# Mutating a minibinder against a Bacillota (2Fe-2S) ferredoxin domain-containing protein

Target sequence: MVTIWVCVGSSCFLRGAPDVIKAFEEEIERRAPRQVELKGTFCQDLCTMGVTVRIESKVFTAVKPDDVPRLFEEEVVPLIEGGCGRSCGGSLGDS

Starting binder: SPPIEEKEPKKAKDLDEALRIMKEIVDEAEKEGKKPKSVEFDKKGGIKVYIQDGNKLIIYKIKYNN

Here is the predicted structure of the unmutated complex.
């Protein structure tokens, strides 16, 4: 089970968290409805440039709804398909 | 065990309205000095908002048409 956390604090809400949540709900339903869950978290103003998302232990900032399909394919799908089927290397824009 | 207060569910027409109600709950809690902890999304059209008020956990529920 993979958990995706979207920041829903007041700053992130104003920067588009609802649209990011909807985009993730759509991706989860289409691709892995029983293997991925979505939750909200409160990131205390870490959303300086946009919406903060955490997928397991990795944090992604400035996530837009248009980024969601790519982020899901690159960061979520590998975790579903085998946990660590590719030696857990590679991630999108990890700092 | 810590006391838990569960509020009566609020109703919303869809996810958009439910998320707006969630924001109102969070904004009001923050103005009162309470600490929002997390939100859970239910596949059958539910949102739970967990708010910490000192030692008490308050659970708001929002139901919407999915």
């Amino acid at each position: 089970m993979v958990t995706i956390w979207v920041c829903v604090g007041s700053s992130c809400f104003l920067r588009g968290a609802p649209d990011v949540i909807k985009a993730f709900e759509e991706e989860i339903e289409r691709r892995a409805p029983r293997q991925v869950e979505l939750k909200g978290t409160f990131c205390q103003d870490l959303c300086t440039m946009g919406v903060t998302v955490r997928i397991e232990s990795k944090v992604f900032t400035a996530v837009k709804p248009d980024d969601v399909p790519r982020l899901f394919e690159e960061e979520v799908v590998p975790l579903i398909e085998g946990g660590c089927g590719r030696s857990c290397g590679g991630s999108l824009g990890d700092s | 065990s810590p006391p838990i207060e569960e509020k009566e569910p609020k109703k919303a027409k869809d996810l958009d309205e439910a998320l707006r109600i969630m924001k109102e709950i969070v904004d009001e809690a923050e103005k009162e000095g309470k600490k929002p902890k997390s939100v859970e999304f239910d596949k059958k059209g539910g949102i739970k908002v967990y708010i910490q008020d000192g030692n008490k956990l308050i659970i708001y529920k929002i139901k919407y048409n999915n």

All structures and outcomes here are computed; none has been measured.

## 1. Leu19Ile/Ser38Ala/Phe41Met

Leu19, on the binder's first helix, rests against target Phe13 and Pro18. On its second strand, Ser38 grazes target Trp5, Gly40 and Phe42, while Phe41 lies against target Ile21, Leu38 and Lys39. The predicted call is sharply reduced binding, with no reliable pose. Reshaping two hydrophobic contacts at once may cost too much, and the starting design remains the parent.

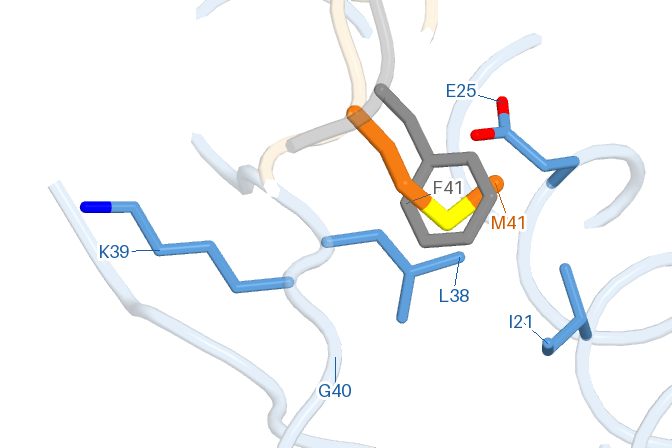
Phe41Met near target Ile21, Leu38 and Lys39, with the old side chain gray, the new one orange and target residues blue. Each close-up shows one of several predicted models, with close polar atoms joined by dashes; the text goes by what most predictions agree on, which may be fewer bonds.

## 2. Val26Ala/Pro36Asn/Phe41Leu/Lys43Ala

Binder Val26 and Pro36 both meet target Phe42, Phe41 covers target Ile21, and loop residue Lys43 brushes target Pro33. According to the model, this set greatly decreases binding. No convincing complex forms, perhaps because nonpolar surface is lost in several places together.

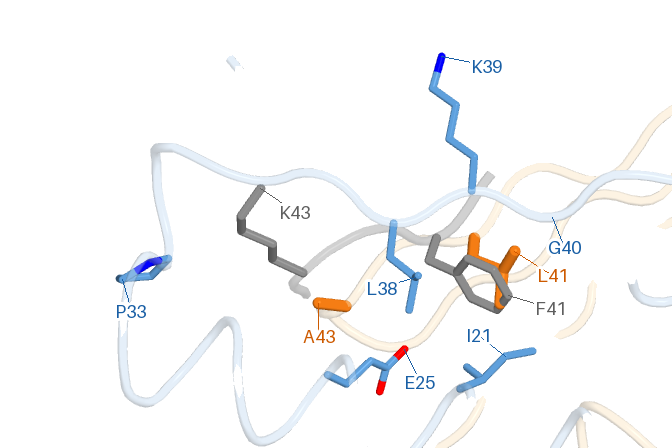
Phe41Leu and Lys43Ala with target Ile21, Pro33, Leu38 and Lys39.

## 3. Asp16Ser

Asp16, in the binder helix, forms a salt bridge with target Lys22. Should the binder carry serine here, its predicted affinity holds about steady. Ser16 hydrogen-bonds to the same lysine, so a neutral partner seems adequate. The parent keeps Asp16.

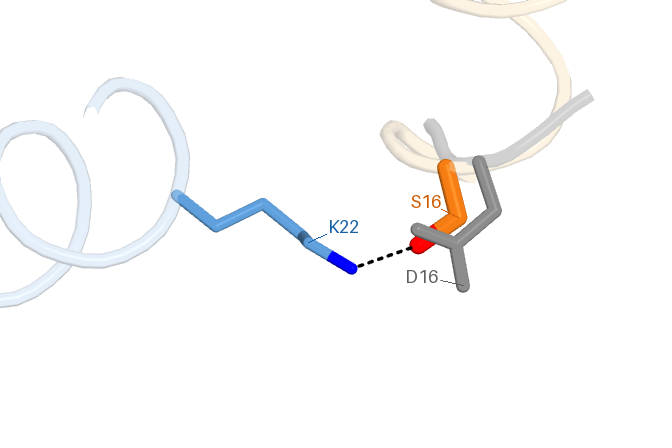
Asp16Ser beside target Lys22.

## 4. Asp16Gln/Met22Trp/Ser38Met

Binder Asp16 pairs with target Lys22, Met22 sits against target Val8 and Phe13, and Ser38 makes only glancing contact. Modelled binding suffers badly, and the binder cannot be placed with confidence. Tryptophan may be too bulky for the methionine's space, though the other mutations could contribute.

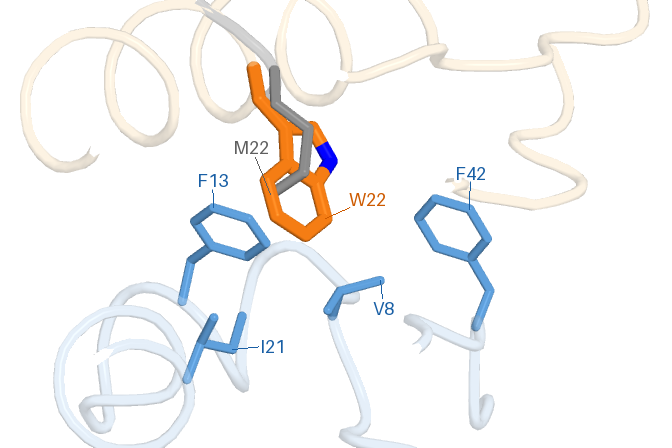
Met22Trp among target Val8, Phe13, Ile21 and Phe42.

## 5. Lys23Arg

Lys23, on the binder helix, leans on target Phe13. Arginine is a predicted gain for binding. It keeps that contact, reaches target Ser10 and hydrogen-bonds to the backbone of target Val8, while binder Asp27 loses its bond to Ser10. The longer reach and multiple donors of the guanidinium group probably suit this target loop. This mutant becomes the parent.

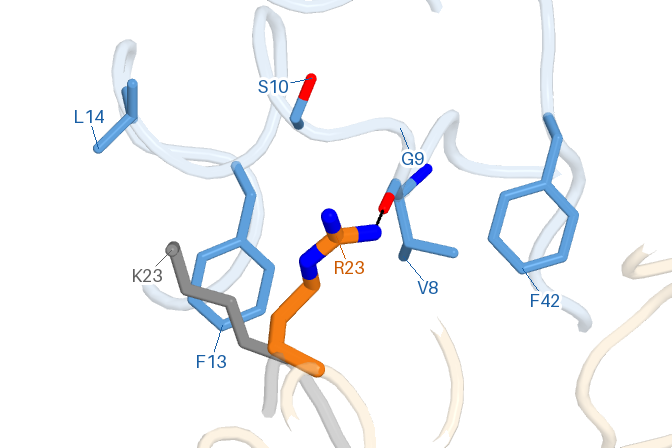
Lys23Arg with target Val8, Ser10 and Phe13.

## 6. Leu15Tyr

Binder Leu15, early in the helix, lies against target Lys22. The prediction for tyrosine is much weaker binding. Tyr15 still touches Lys22, so the contacts don't explain the loss; a rigid ring may simply fit poorly against the target helix.

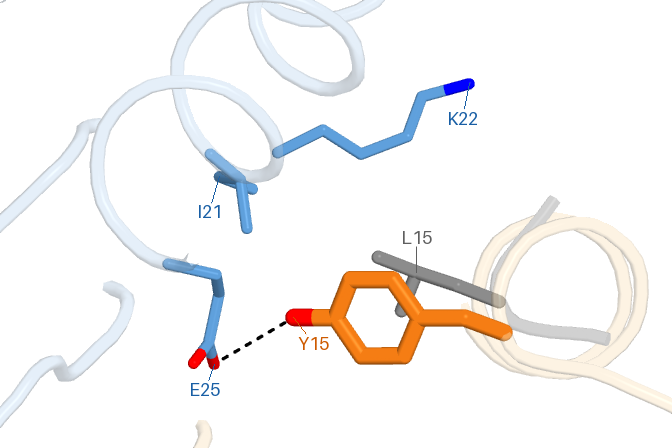
Leu15Tyr near target Ile21, Lys22 and Glu25.

## 7. Lys37Glu

Lys37, on the binder's second strand, only skims target Phe42. The model finds binding essentially unaffected. Glu37 is just as peripheral, which probably explains why reversing the charge matters so little. The parent is unchanged.

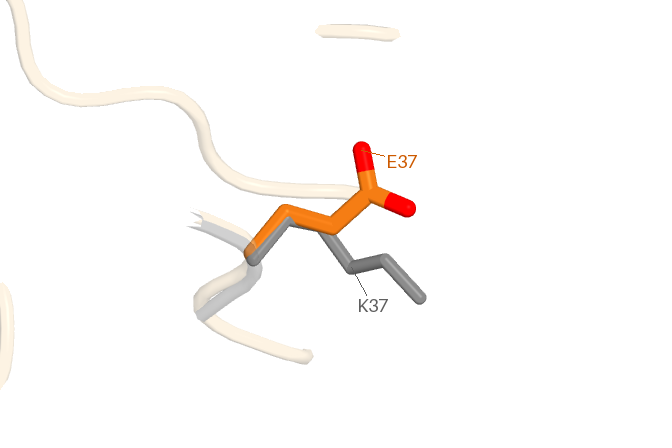
Lys37Glu, with no target residue close enough to be drawn.

## 8. Asp16Glu/Met22Asn/Ser38Tyr

These mutations replace the binder's salt bridge to target Lys22, its methionine against target Val8 and Phe13, and the small serine near target Trp5. With all three, predicted affinity falls.

Tyr38 now lies on Trp5, but Glu16 leaves Lys22 for Phe13. Asn22 hydrogen-bonds to the Val8 backbone, and binder Arg23 loses its own bond there. Other new contacts, including binder Arg20 with Phe13, suggest a shifted helix. Putting a polar residue into the hydrophobic contact is a plausible cause. The Lys23Arg parent stays.

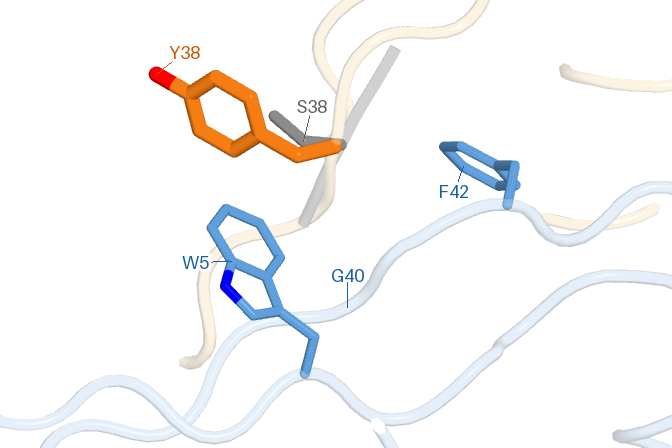
Ser38Tyr with target Trp5, Gly40 and Phe42.

## 9. Arg23Gln/Ser38Gly/Phe41Leu

Binder Arg23 engages target Val8, Ser10 and Phe13, Ser38 is marginal, and Phe41 spans target Ile21, Leu38 and Lys39. Computed binding deteriorates severely, leaving no dependable pose. Both helix and strand give up a large contacting side chain, and glycine may also loosen the strand.

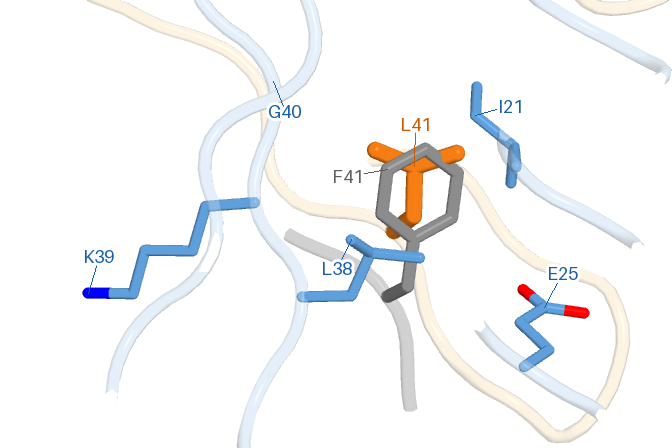
Phe41Leu near target Ile21, Leu38 and Lys39.

## 10. Lys37Glu/Ser38Tyr/Glu40Thr/Asp42Asn

All four sit on the binder's second strand. Lys37 and Ser38 hardly reach the target, Glu40 forms a salt bridge with target Lys39, and Asp42 has no lasting contact. The combination is a predicted gain.

Tyr38 settles against target Trp5, and Thr40 stays against Lys39 without the salt bridge. Glu37 and Asn42 add no contacts. The aromatic pairing is an attractive explanation, and threonine favors strands, but neither is isolated, and Tyr38 also appears in the weaker mutant 8. All four pass into the new parent.

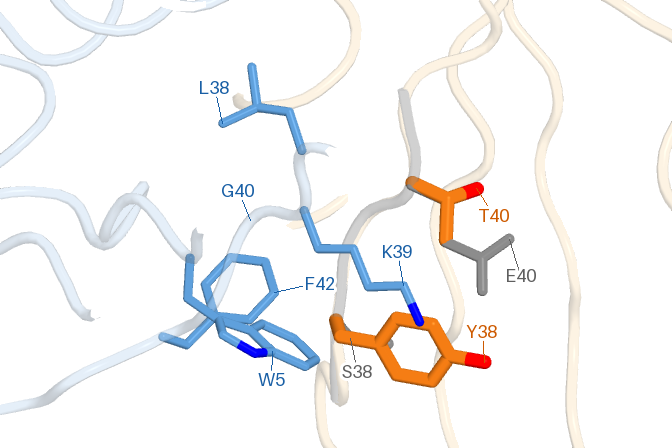
Ser38Tyr and Glu40Thr with target Trp5 and Lys39.

## 11. Val26Ala

Val26, in the binder helix, touches target Phe42. Alanine is predicted to do little to binding. It still reaches the ring, and binder Met22 now does too, possibly compensating. This suggests Val26Ala alone does not account for mutant 2, although the parent differs. Val26 is retained.

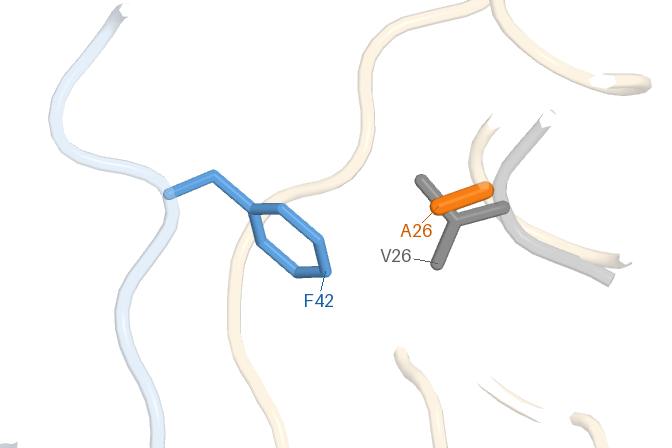
Val26Ala beside target Phe42.

## 12. Val39Ile/Phe41Leu/Lys43Arg/Tyr64Ala

Binder Val39 pairs backbone to backbone with target Gly40 and touches target Phe42, while Phe41 reaches target Ile21. Lys43 and the fourth strand's Tyr64 graze target Pro33 and Glu25, respectively. According to the model, binding decreases.

Ile39 adds target Val8, Arg43 bonds to the Pro33 backbone, and Leu41 makes a backbone bond with target Leu38. However, Leu41 no longer reaches Ile21, and Ala64 has no steady contact. The lost hydrophobic packing may outweigh the additions, and none of the four is kept.

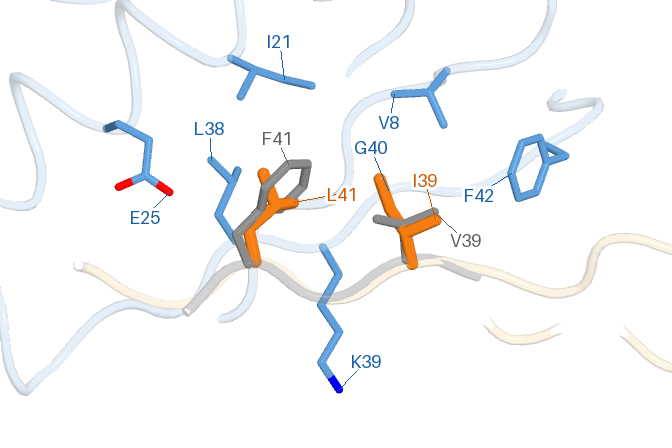
Phe41Leu and Val39Ile among target Val8, Ile21, Leu38 and Gly40.

## 13. Pro36Leu/Glu37Tyr/Tyr38Asn

Along the binder strand, Pro36 meets target Phe42, Glu37 skims it, and Tyr38 lies on target Trp5. With these replacements, expected affinity drops steeply. Leu36 touches target Thr41 and Phe42, but Tyr37 finds no partner, Asn38 only brushes Trp5, and binder Val39 loses Phe42. Weaker packing on both target aromatics is a likely reason.

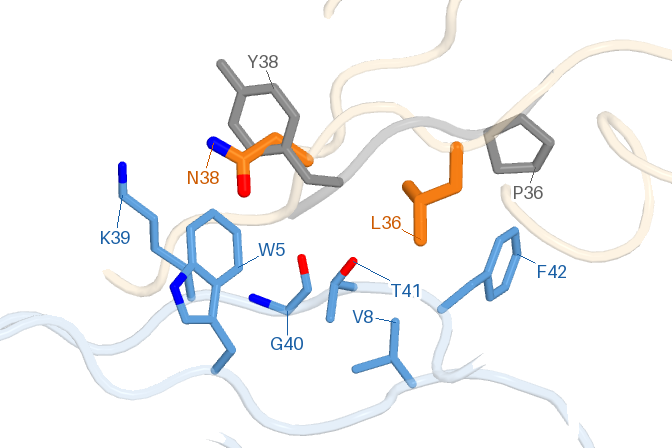
Tyr38Asn and Pro36Leu with target Trp5, Thr41 and Phe42.

## 14. Glu24Arg

Glu24 is in the binder helix but has no persistent target contact. Modelled binding is about the same with arginine. Arg24 also stays clear of the target, so its charge presumably matters little. The parent keeps Glu24.

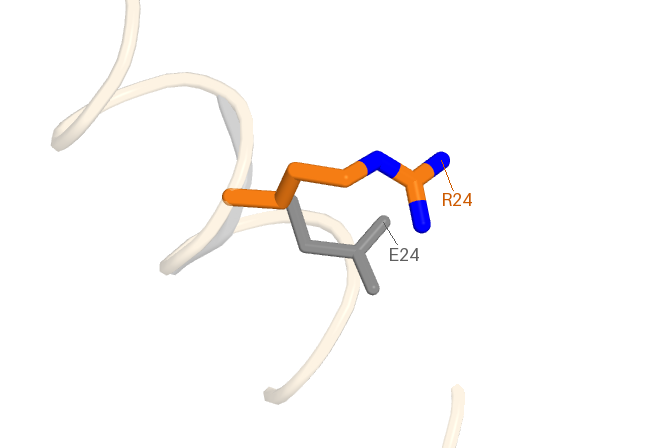
Glu24Arg, with no target residue near enough to be shown.

## 15. Ile4Pro/Leu15Met/Gly45Glu

Binder Leu15 contacts target Lys22, whereas Ile4, in a loop, and Gly45, in the third strand, have no steady partners. The set is a predicted gain for binding.

Met15 reaches both Lys22 and Glu25 of the target. Binder Phe41 gains a backbone bond to target Leu38 and takes over packing on target Gly40 from Val39. Flexible methionine may follow the target helix better than leucine or tyrosine, though Pro4 and Glu45, still out of contact, could help indirectly. This mutant becomes the parent.

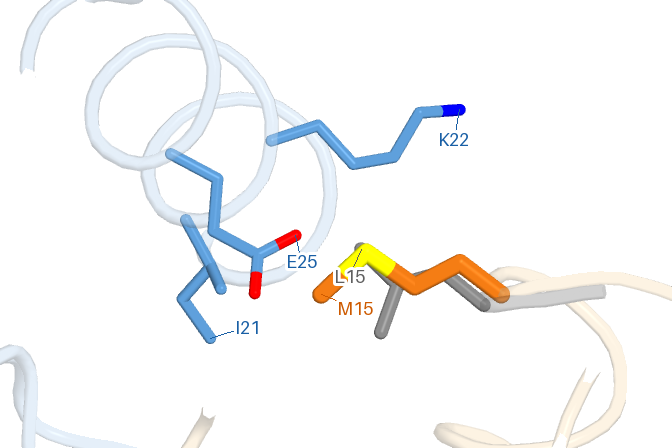
Leu15Met with target Ile21, Lys22 and Glu25.

## 16. Leu19Val/Pro36Lys/Phe41Tyr

Binder Leu19 rests on target Phe13 and Pro18, Pro36 on target Phe42, and Phe41 on target Ile21 and the strand from Leu38 to Gly40. The predicted call is greatly reduced binding. Most contacts survive: Tyr41 loses only Gly40, and binder Arg23 even gains a bond to target Ser10. The contacts explain little, although a shorter side chain at 19 and added polarity at 36 and 41 could impair packing.

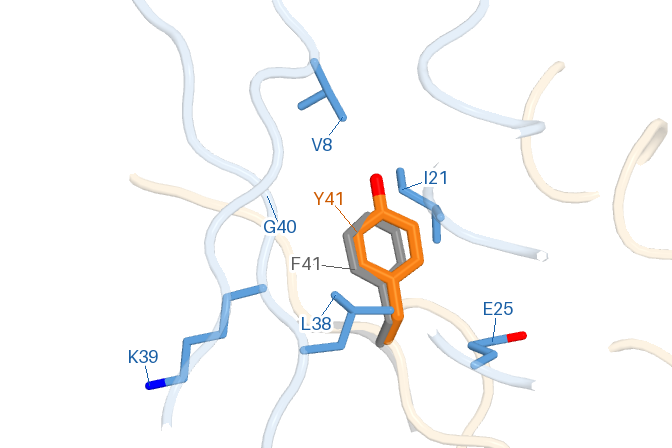
Phe41Tyr among target Ile21, Leu38, Lys39 and Gly40.

## What the target wants

The best design is mutant 15, which has a confidently modelled interface and is predicted to bind far better than the start. It carries Ile4Pro/Leu15Met/Lys23Arg/Lys37Glu/Ser38Tyr/Glu40Thr/Asp42Asn/Gly45Glu.

Its sequence: SPPPEEKEPKKAKDMDEALRIMREIVDEAEKEGKKPEYVTFNKKEGIKVYIQDGNKLIIYKIKYNN

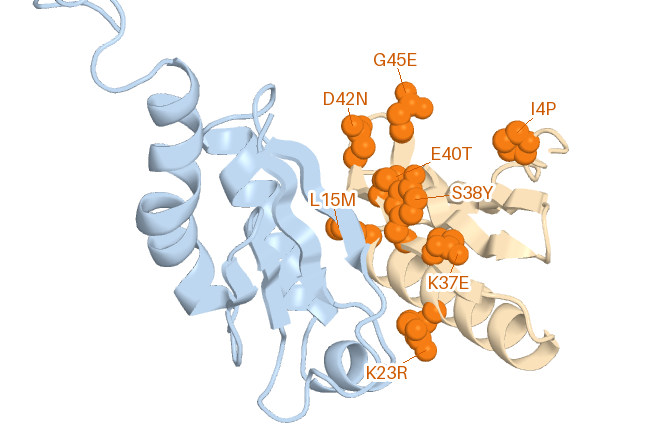
The final complex, with the target pale blue, the binder pale orange and side chains that differ from the start as orange spheres.

On the binder helix, the predictions favor hydrophobic Leu19 and Met22 around target Phe13, and Arg23 reaching the target Val8 backbone, the only gain traced to a single mutation. Position 15 appears to want a flexible, nonaromatic side chain against target Lys22 and Glu25. Aspartate or serine serves at 16, and valine or alanine at 26.

On the binder strand, they favor backbone pairing of Val39 and Phe41 with target Gly40 and Leu38. Pro36 meets target Phe42, Tyr38 lies on target Trp5, Thr40 on target Lys39, and the Phe41 ring reaches target Ile21.

The predictions argue against tyrosine at binder position 15, and show little effect from charge reversal at 24 or 37. Every mutant that replaces Leu19, Met22, Pro36 or Phe41 fares worse, always alongside other mutations, so those four are best left in place even though their individual contributions remain uncertain.